Client: My target is lysozyme from Halteria grandinella: MDKFSTPSFNDHLSLIKHFEGYKGTTYKCPADVNTIGYGHTGKDVVDGMKITQEQGEKFLKEELKEHRGHVEKQFKGIPLKENQIGALTSFCYNVGPGNLNKSTLKKRILAGEDPNKVAKEELPKWNKAAGKELPGLSRRREAEAALFCK

My starting nanobody, numbered sequentially, is: QVQLVESGGGLVQAGGSLRLSCAASGRTDLVKFIGWFRQAQGKEREFVATINWRGGSTYYTNSVKGRFTISRDDATNTVYLQMNSLKPEDTAIYYCAASESSSINVLPPYEYYLYWGQGTQVTVSS

Modelled complex:
Amino acid sequence: MDKFSTPSFNDHLSLIKHFEGYKGTTYKCPADVNTIGYGHTGKDVVDGMKITQEQGEKFLKEELKEHRGHVEKQFKGIPLKENQIGALTSFCYNVGPGNLNKSTLKKRILAGEDPNKVAKEELPKWNKAAGKELPGLSRRREAEAALFCK
Amino acid sequence: QVQLVESGGGLVQAGGSLRLSCAASGRTDLVKFIGWFRQAQGKEREFVATINWRGGSTYYTNSVKGRFTISRDDATNTVYLQMNSLKPEDTAIYYCAASESSSINVLPPYEYYLYWGQGTQVTVSS
């Protein structure tokens, strides 16, 4: 019986949905704020609200457009494939555009190193909390590297 | 690009209160969380509390729940940490930090906090 410790994904939306989770009805996040879908908050989220998975995906897709924009701007002039942009968008969403901008991953790709090699070596480094490896972050980085290298 | 300046630290008796301030300036449009970490002498830096910059959601470490309250003032781009019922074990340098992570359902680890202040000392005497 084969175990699945790190699933593979065809695009960044599927990857992010897997790791961020989904709630189709209003819940309180740890900060007691009405939250729904893949972490959507705001005035439109009311007690007892229910959305479809399709609506939750729409909210997430809108949020991801911002992060894709950051990736495209930071890697302007580098011929990246859609799967590579998607993987970086997922990474940017998780760690933030400033961390992507200062990353050794970005520096090495802009310096002309093979992007696939760089992704395999640099993404796994982003797997720690309080100096300790978190297996969940390691699985997430591995999935992002696999998407990047397709 | 983001500057964080802490103030409000000092010496206080056990059971007392202090209010820390963190003034944020620069390119704060990408900031999603501003929070507080602390480091006691000889210890690792630890998470205390954070607030989502846009929605006002707050998160606390268990040892401060019910005693500390994080809040923000959008007009001044300032985050506050109200610390009540202070204990000697709260003695530490308190750092303000900012993160651009969008993963609200998974609280970002401190390694994702890109911007840090210089710190302010809080000393709680017994």

Consultant: All structures and binding effects here are computed predictions, not measurements.

Client: In CDR3, Ser101 hydrogen-bonds to the target's Asn94 backbone, and Leu114 rests on its Gly98 and Lys102. Tell me whether S101A and L114Y leave the nanobody binding better or worse.

Consultant: Far worse, by prediction, with no reliable pose. Losing the hydroxyl or adding a bulky ring could be responsible. The starting design remains the reference.

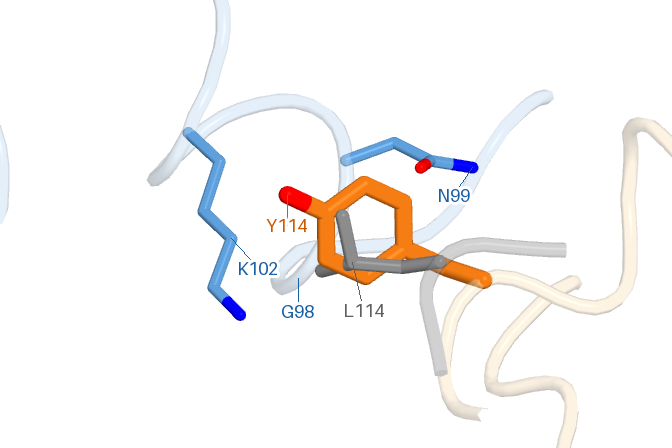
L114Y beside target Gly98, Asn99 and Lys102, with the old side chain gray, the new orange and the target blue. The close-ups each come from a single predicted structure, whose polar contacts are dashed; a bond that most other predictions lack is treated as absent in the text.

Client: Val106 has no steady contact. Say what V106H does to the interaction, along with L114Q at that same leucine.

Consultant: They are predicted to loosen it. No convincing pose emerges to show why, and both are dropped.

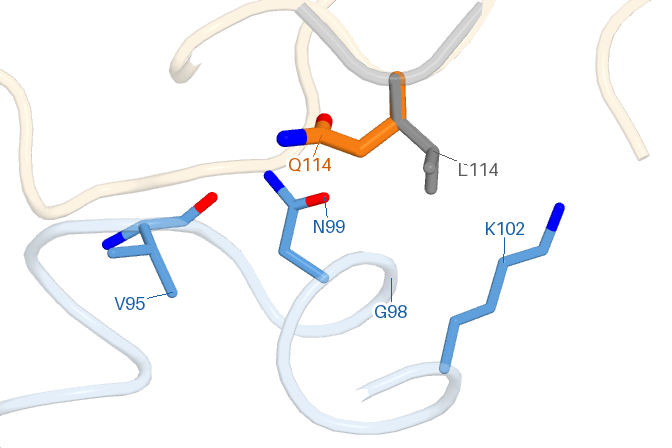
L114Q laid onto the earlier pose, near target Gly98 and Lys102.

Client: Gly55 in CDR2 has no steady contact, while Asn105 hydrogen-bonds to the target's Tyr27 and Glu20 backbone. Can I order G55S with N105M without losing binding?

Consultant: Yes, predicted binding improves, making this the reference. Ser55 grazes the target's Gly42, while Met105 packs on its Glu20 and bonds to it through the backbone. The pose shifts, and binder Arg54 gains a salt bridge to target Glu66. Either change could be helping.

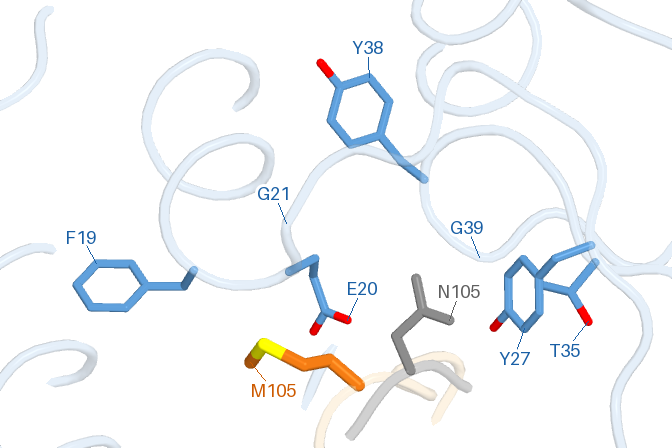
N105M near target Glu20 and Tyr27.

Client: Ile104 lies against the target's Gly39, and Met105 against its Glu20. What do I104L and M105L do to affinity?

Consultant: They lower predicted affinity, so neither stays. The leucines keep those neighbours, but the backbone bond at 105 goes, and binder Ser102 loses its bond to target Glu63. Different branching may nudge the loop out of place.

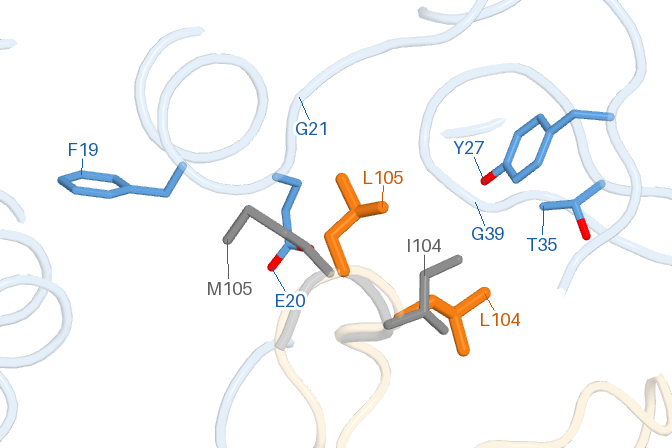
I104L and M105L near target Glu20, Tyr27 and Gly39.

Client: Ser57 brushes the target's Thr41. Ser102 hydrogen-bonds to its Glu63, His67 and Tyr93 backbone. How do S57L and S102D alter recognition?

Consultant: Predicted recognition worsens sharply, leaving no trustworthy pose, and the reference stands. Aspartate beside the target's Glu63 probably brings charge repulsion, though Leu57 may contribute.

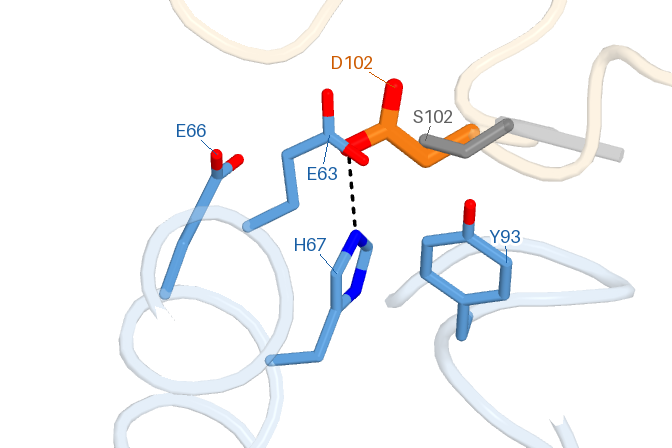
S102D among target Glu63, Glu66, His67 and Tyr93.

Client: Arg54 pairs with the target's Glu66, and Ser55 skims its Gly42. Do R54H and S55F improve affinity?

Consultant: No, computed affinity drops, and both are discarded. Phe55 packs on the target's Thr41 and Gly42, but the shorter, mostly neutral His54 has no steady contact. The lost salt bridge may outweigh the added packing.

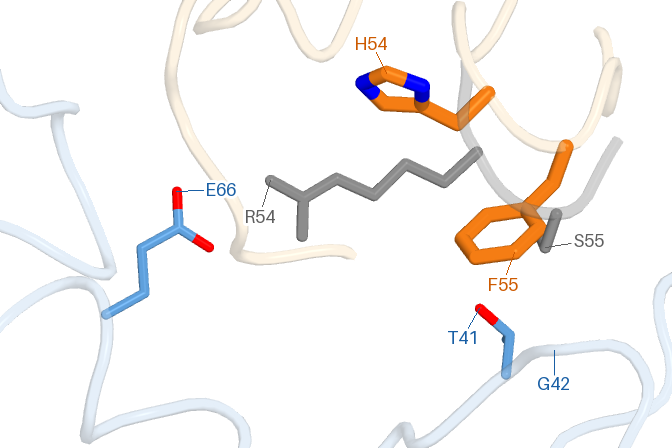
R54H and S55F near target Thr41, Gly42 and Glu66.

Client: Pro109 in CDR3 sits on the target's Ala129. With P109L, does the nanobody bind better or worse than the reference?

Consultant: Better in the model, so the change joins the reference. Leucine keeps that contact, while binder Ser103 gains a hydrogen bond to target Asn94. Removing proline's rigid ring may let the loop settle.

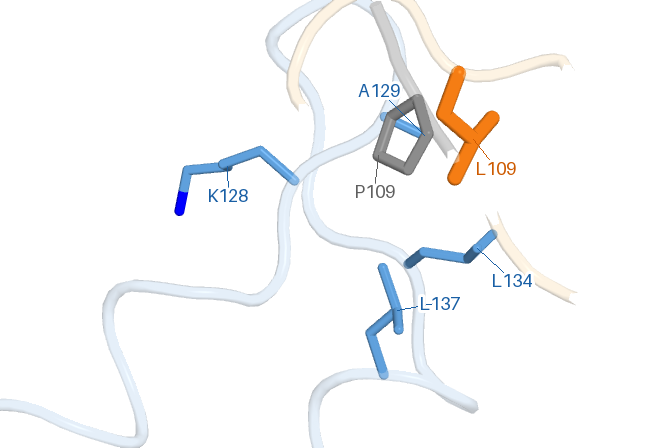
P109L near target Ala129, Leu134 and Leu137.

Client: Ser103 hydrogen-bonds to the target's Glu20, Asn94 and Tyr93 backbone. Say what S103N does to the interaction.

Consultant: It loosens the predicted interaction greatly, and no dependable pose remains. Asparagine is polar too, but probably too large for this snug site. Serine stays.

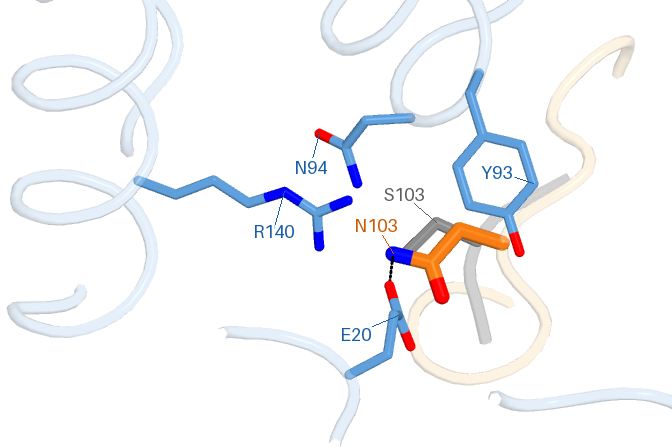
S103N among target Glu20, Tyr93 and Asn94.

Client: Neither Phe33 in CDR1 nor Pro108 in CDR3 touches the target steadily. Can I safely order F33Y with P108F?

Consultant: Yes, binding is expected to improve, and both enter the reference. Tyr33 still has no steady contact, but in a shifted pose Phe108 covers the target's Val33, Ile36, Val45 and Val46. Burying that hydrophobic patch is the likeliest reason, though the changes are not separated.

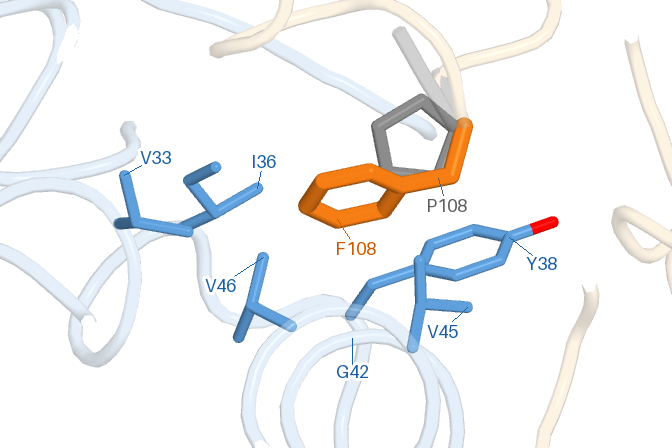
P108F near target Val33, Ile36, Val45 and Val46, with the old binder laid onto the new pose.

Client: Ile104 now nestles against the target's Glu20, Tyr27 and Ile51. What does I104L alone do to affinity?

Consultant: Nothing meaningful; predicted affinity holds, and the reference keeps isoleucine. Leucine packs on the target's Gly39 instead but retains the backbone bond to its Glu20, which may matter more than side-chain shape.

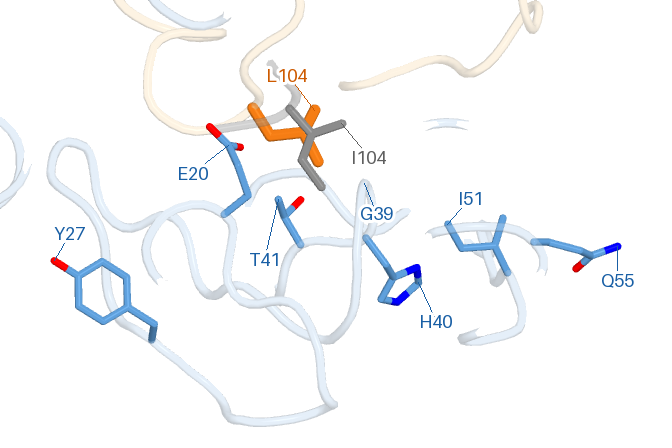
I104L near target Glu20, Tyr27, Gly39 and Ile51.

Client: Tyr59 in CDR2 leans on the target's Met49, and Tyr112 in CDR3 on its Val95 and Leu137. How do Y59W and Y112F alter recognition?

Consultant: Modelled recognition becomes far worse, so both tyrosines stay. Phe112 keeps those partners, but Trp59 moves to the target's Cys29, Ala31, Val33 and Thr41. The shifted pose apparently costs the Arg54 bridge to target Glu63 and the Ile104 bond to target Glu20.

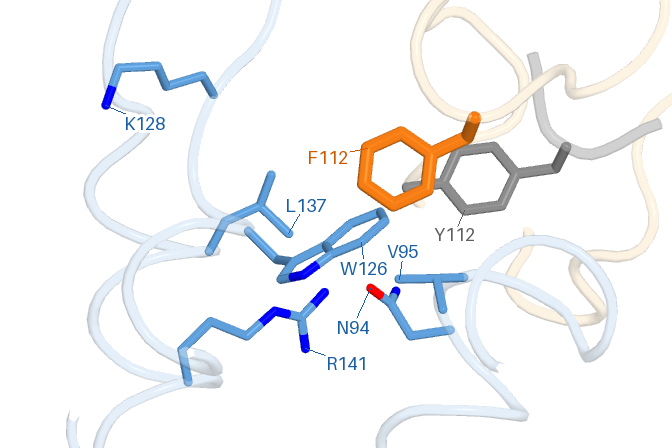
Y112F near target Asn94, Val95 and Leu137.

Client: Asn52 only grazes the target's Phe59, and Ile104 sits as before. Does N52S with I104L improve affinity?

Consultant: No, predicted affinity is steady, and the reference is unchanged. Ser52 has no lasting contact, while Leu104 meets the target's Tyr27 and keeps the backbone bond. Asn52 seems to contribute little.

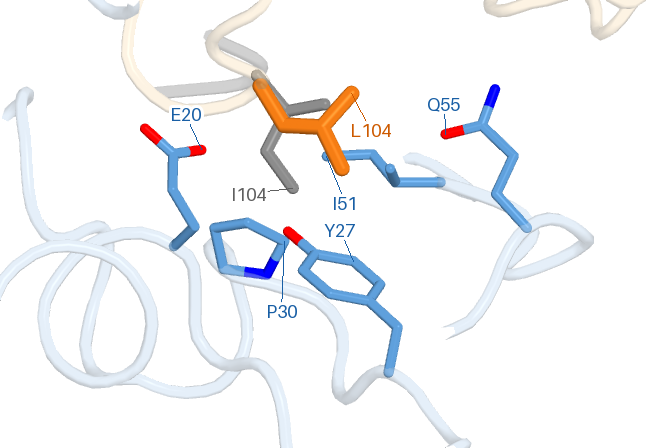
I104L near target Glu20, Tyr27 and Ile51.

Client: Tyr110 lightly touches the target's Ala130, and Tyr59 rests on its Met49. Tell me whether Y59H and Y110S leave the nanobody binding the target better or worse than the reference.

Consultant: Far worse, as computed, and neither is kept. Ser110 loses contact, and His59 moves to the target's Ala31 and Val33. New polar contacts form, but seemingly cannot offset losing the same Arg54 bridge and Ile104 bond.

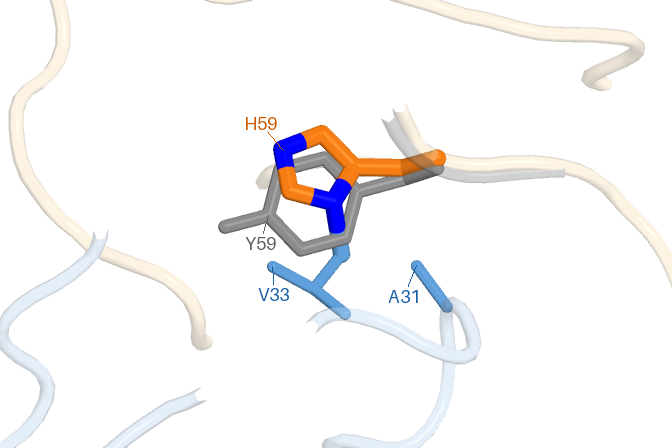
Y59H near target Ala31 and Val33, with the old binder laid onto the new pose.

Client: Ser103 bonds to the target's Glu20 and Asn94, while Leu107 brushes its Met49. Say what S103A and L107F do to the interaction.

Consultant: They loosen it severely in the prediction, with no credible pose, so both are dropped. Alanine lacks the hydroxyl for those bonds, though Phe107 might also crowd the site.

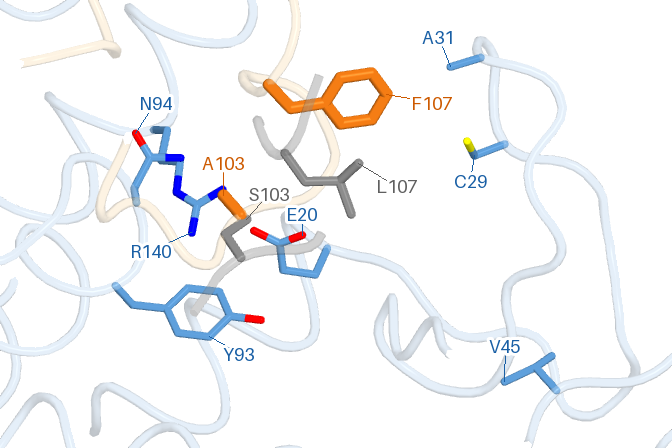
S103A and L107F near target Glu20, Val45 and Asn94.

Client: Ser101 bonds to the target's backbone at Tyr93 and Asn94, and Tyr110 skims its Ala130. Can I order S101F with Y110W without losing binding?

Consultant: No, predicted binding falls steeply, no pose is reliable, and the reference stands. Phenylalanine, like alanine earlier, removes the hydroxyl at 101, a plausible shared cause, though each comes with another change.

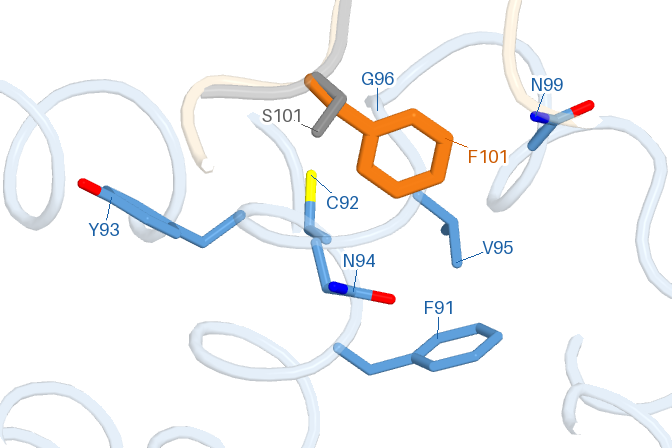
S101F laid onto the earlier pose, near target Tyr93 and Asn94.

Client: Glu100 touches the target's Pro97 and bonds to its Gly98 backbone, while Tyr59 contacts its Met49. What do Y59S and E100Y do to affinity?

Consultant: They lower expected affinity greatly and are discarded. Tyr100 packs on the target's Pro97 and Gly98 without that bond, and Ser59 trades Met49 for a bond to the target's Ala31 backbone. Either loss could matter.

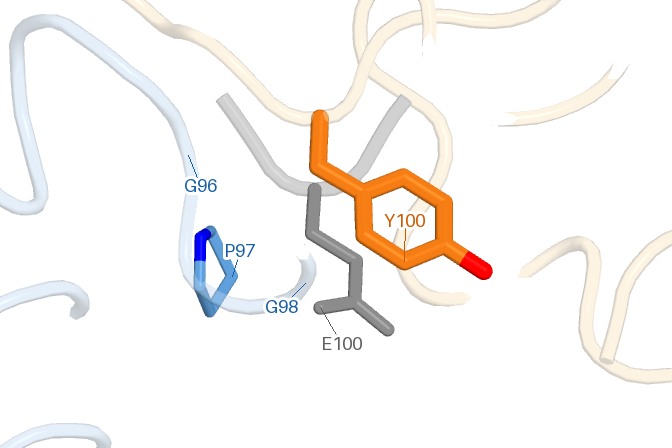
E100Y beside target Gly96, Pro97 and Gly98.

Client: Starting again from Tyr59 on the target's Met49, how does Y59W alone alter recognition?

Consultant: Predicted recognition worsens, so tyrosine stays. The pose shifts and tryptophan lands on the target's Gly39. Every replacement here moves off Met49, suggesting tyrosine fits best. The drop is smaller than in the round with Y112F, so that tyrosine's hydroxyl may matter too.

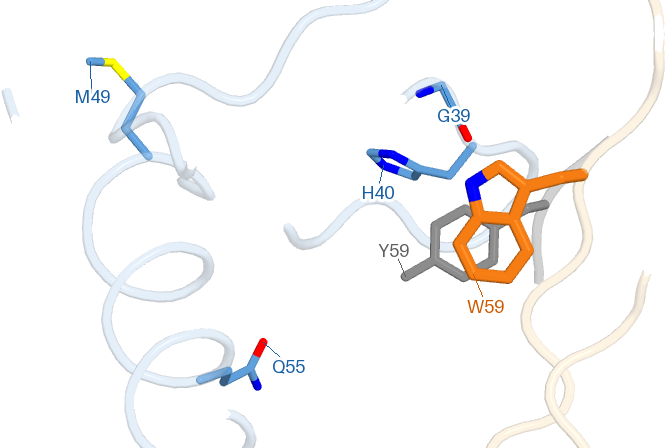
Y59W near target Gly39 and Met49.

Client: Given Ser103's bonds to the target's Glu20 and Asn94, does S103A alone improve affinity?

Consultant: No, computed affinity drops sharply, without a dependable pose. This change alone could explain the round with L107F. Alanine lacks the hydroxyl and asparagine adds bulk, so the site seems to need something both small and polar.

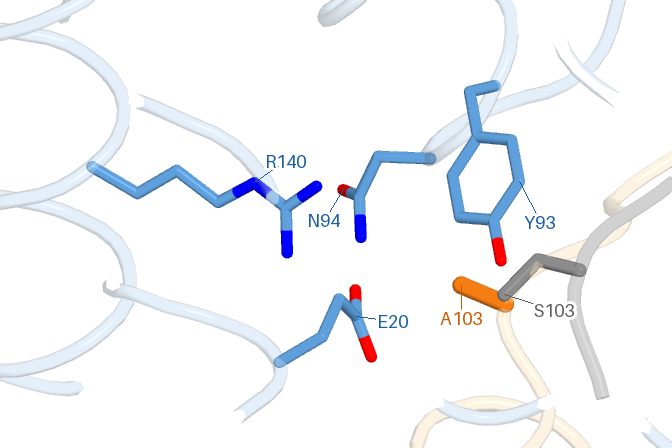
S103A among target Glu20, Tyr93 and Asn94.

Client: Which design is best overall?

Consultant: The reference carrying F33Y, G55S, N105M, P108F and P109L. It is predicted to bind far better than the start, with moderate confidence in its interface: QVQLVESGGGLVQAGGSLRLSCAASGRTDLVKYIGWFRQAQGKEREFVATINWRSGSTYYTNSVKGRFTISRDDATNTVYLQMNSLKPEDTAIYYCAASESSSIMVLFLYEYYLYWGQGTQVTVSS

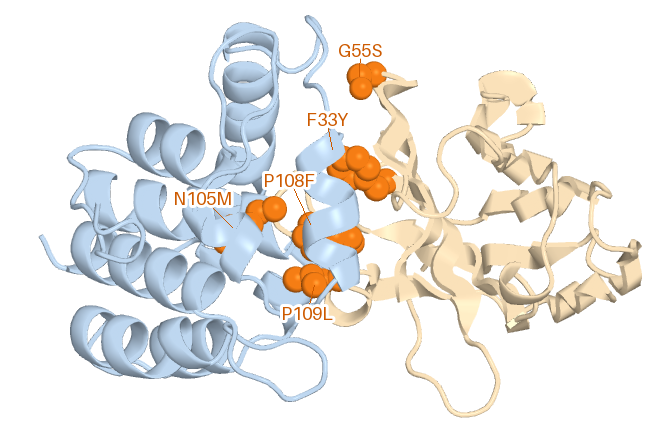
The final complex, with the target pale blue, the binder pale orange and side chains differing from the start as orange spheres.

Client: What does this target want from a binder?

Consultant: The predictions favor a CDR3 with serines at 101, 102 and 103, hydrogen-bonding to the target's Glu20, Glu63, His67, Tyr93 and Asn94. Hydrophobic side chains surround them: isoleucine or leucine at 104, Met105 on the target's Gly136, Leu137 and Arg140, Phe108 on its valine-rich patch, Leu109 on its Ala129 and Leu134, and Tyr112 on its Val95 and Leu137.

They also favor keeping Glu100 bonded to the target's Gly98, Tyr59 on its Met49, and positive Lys32 and Arg54 facing its Glu63 and Glu66. They argue most clearly against replacing Ser103 or Tyr59. On evidence from paired changes, they also disfavor negative charge at 102 and losing the hydroxyl at 101 or the charge at 54.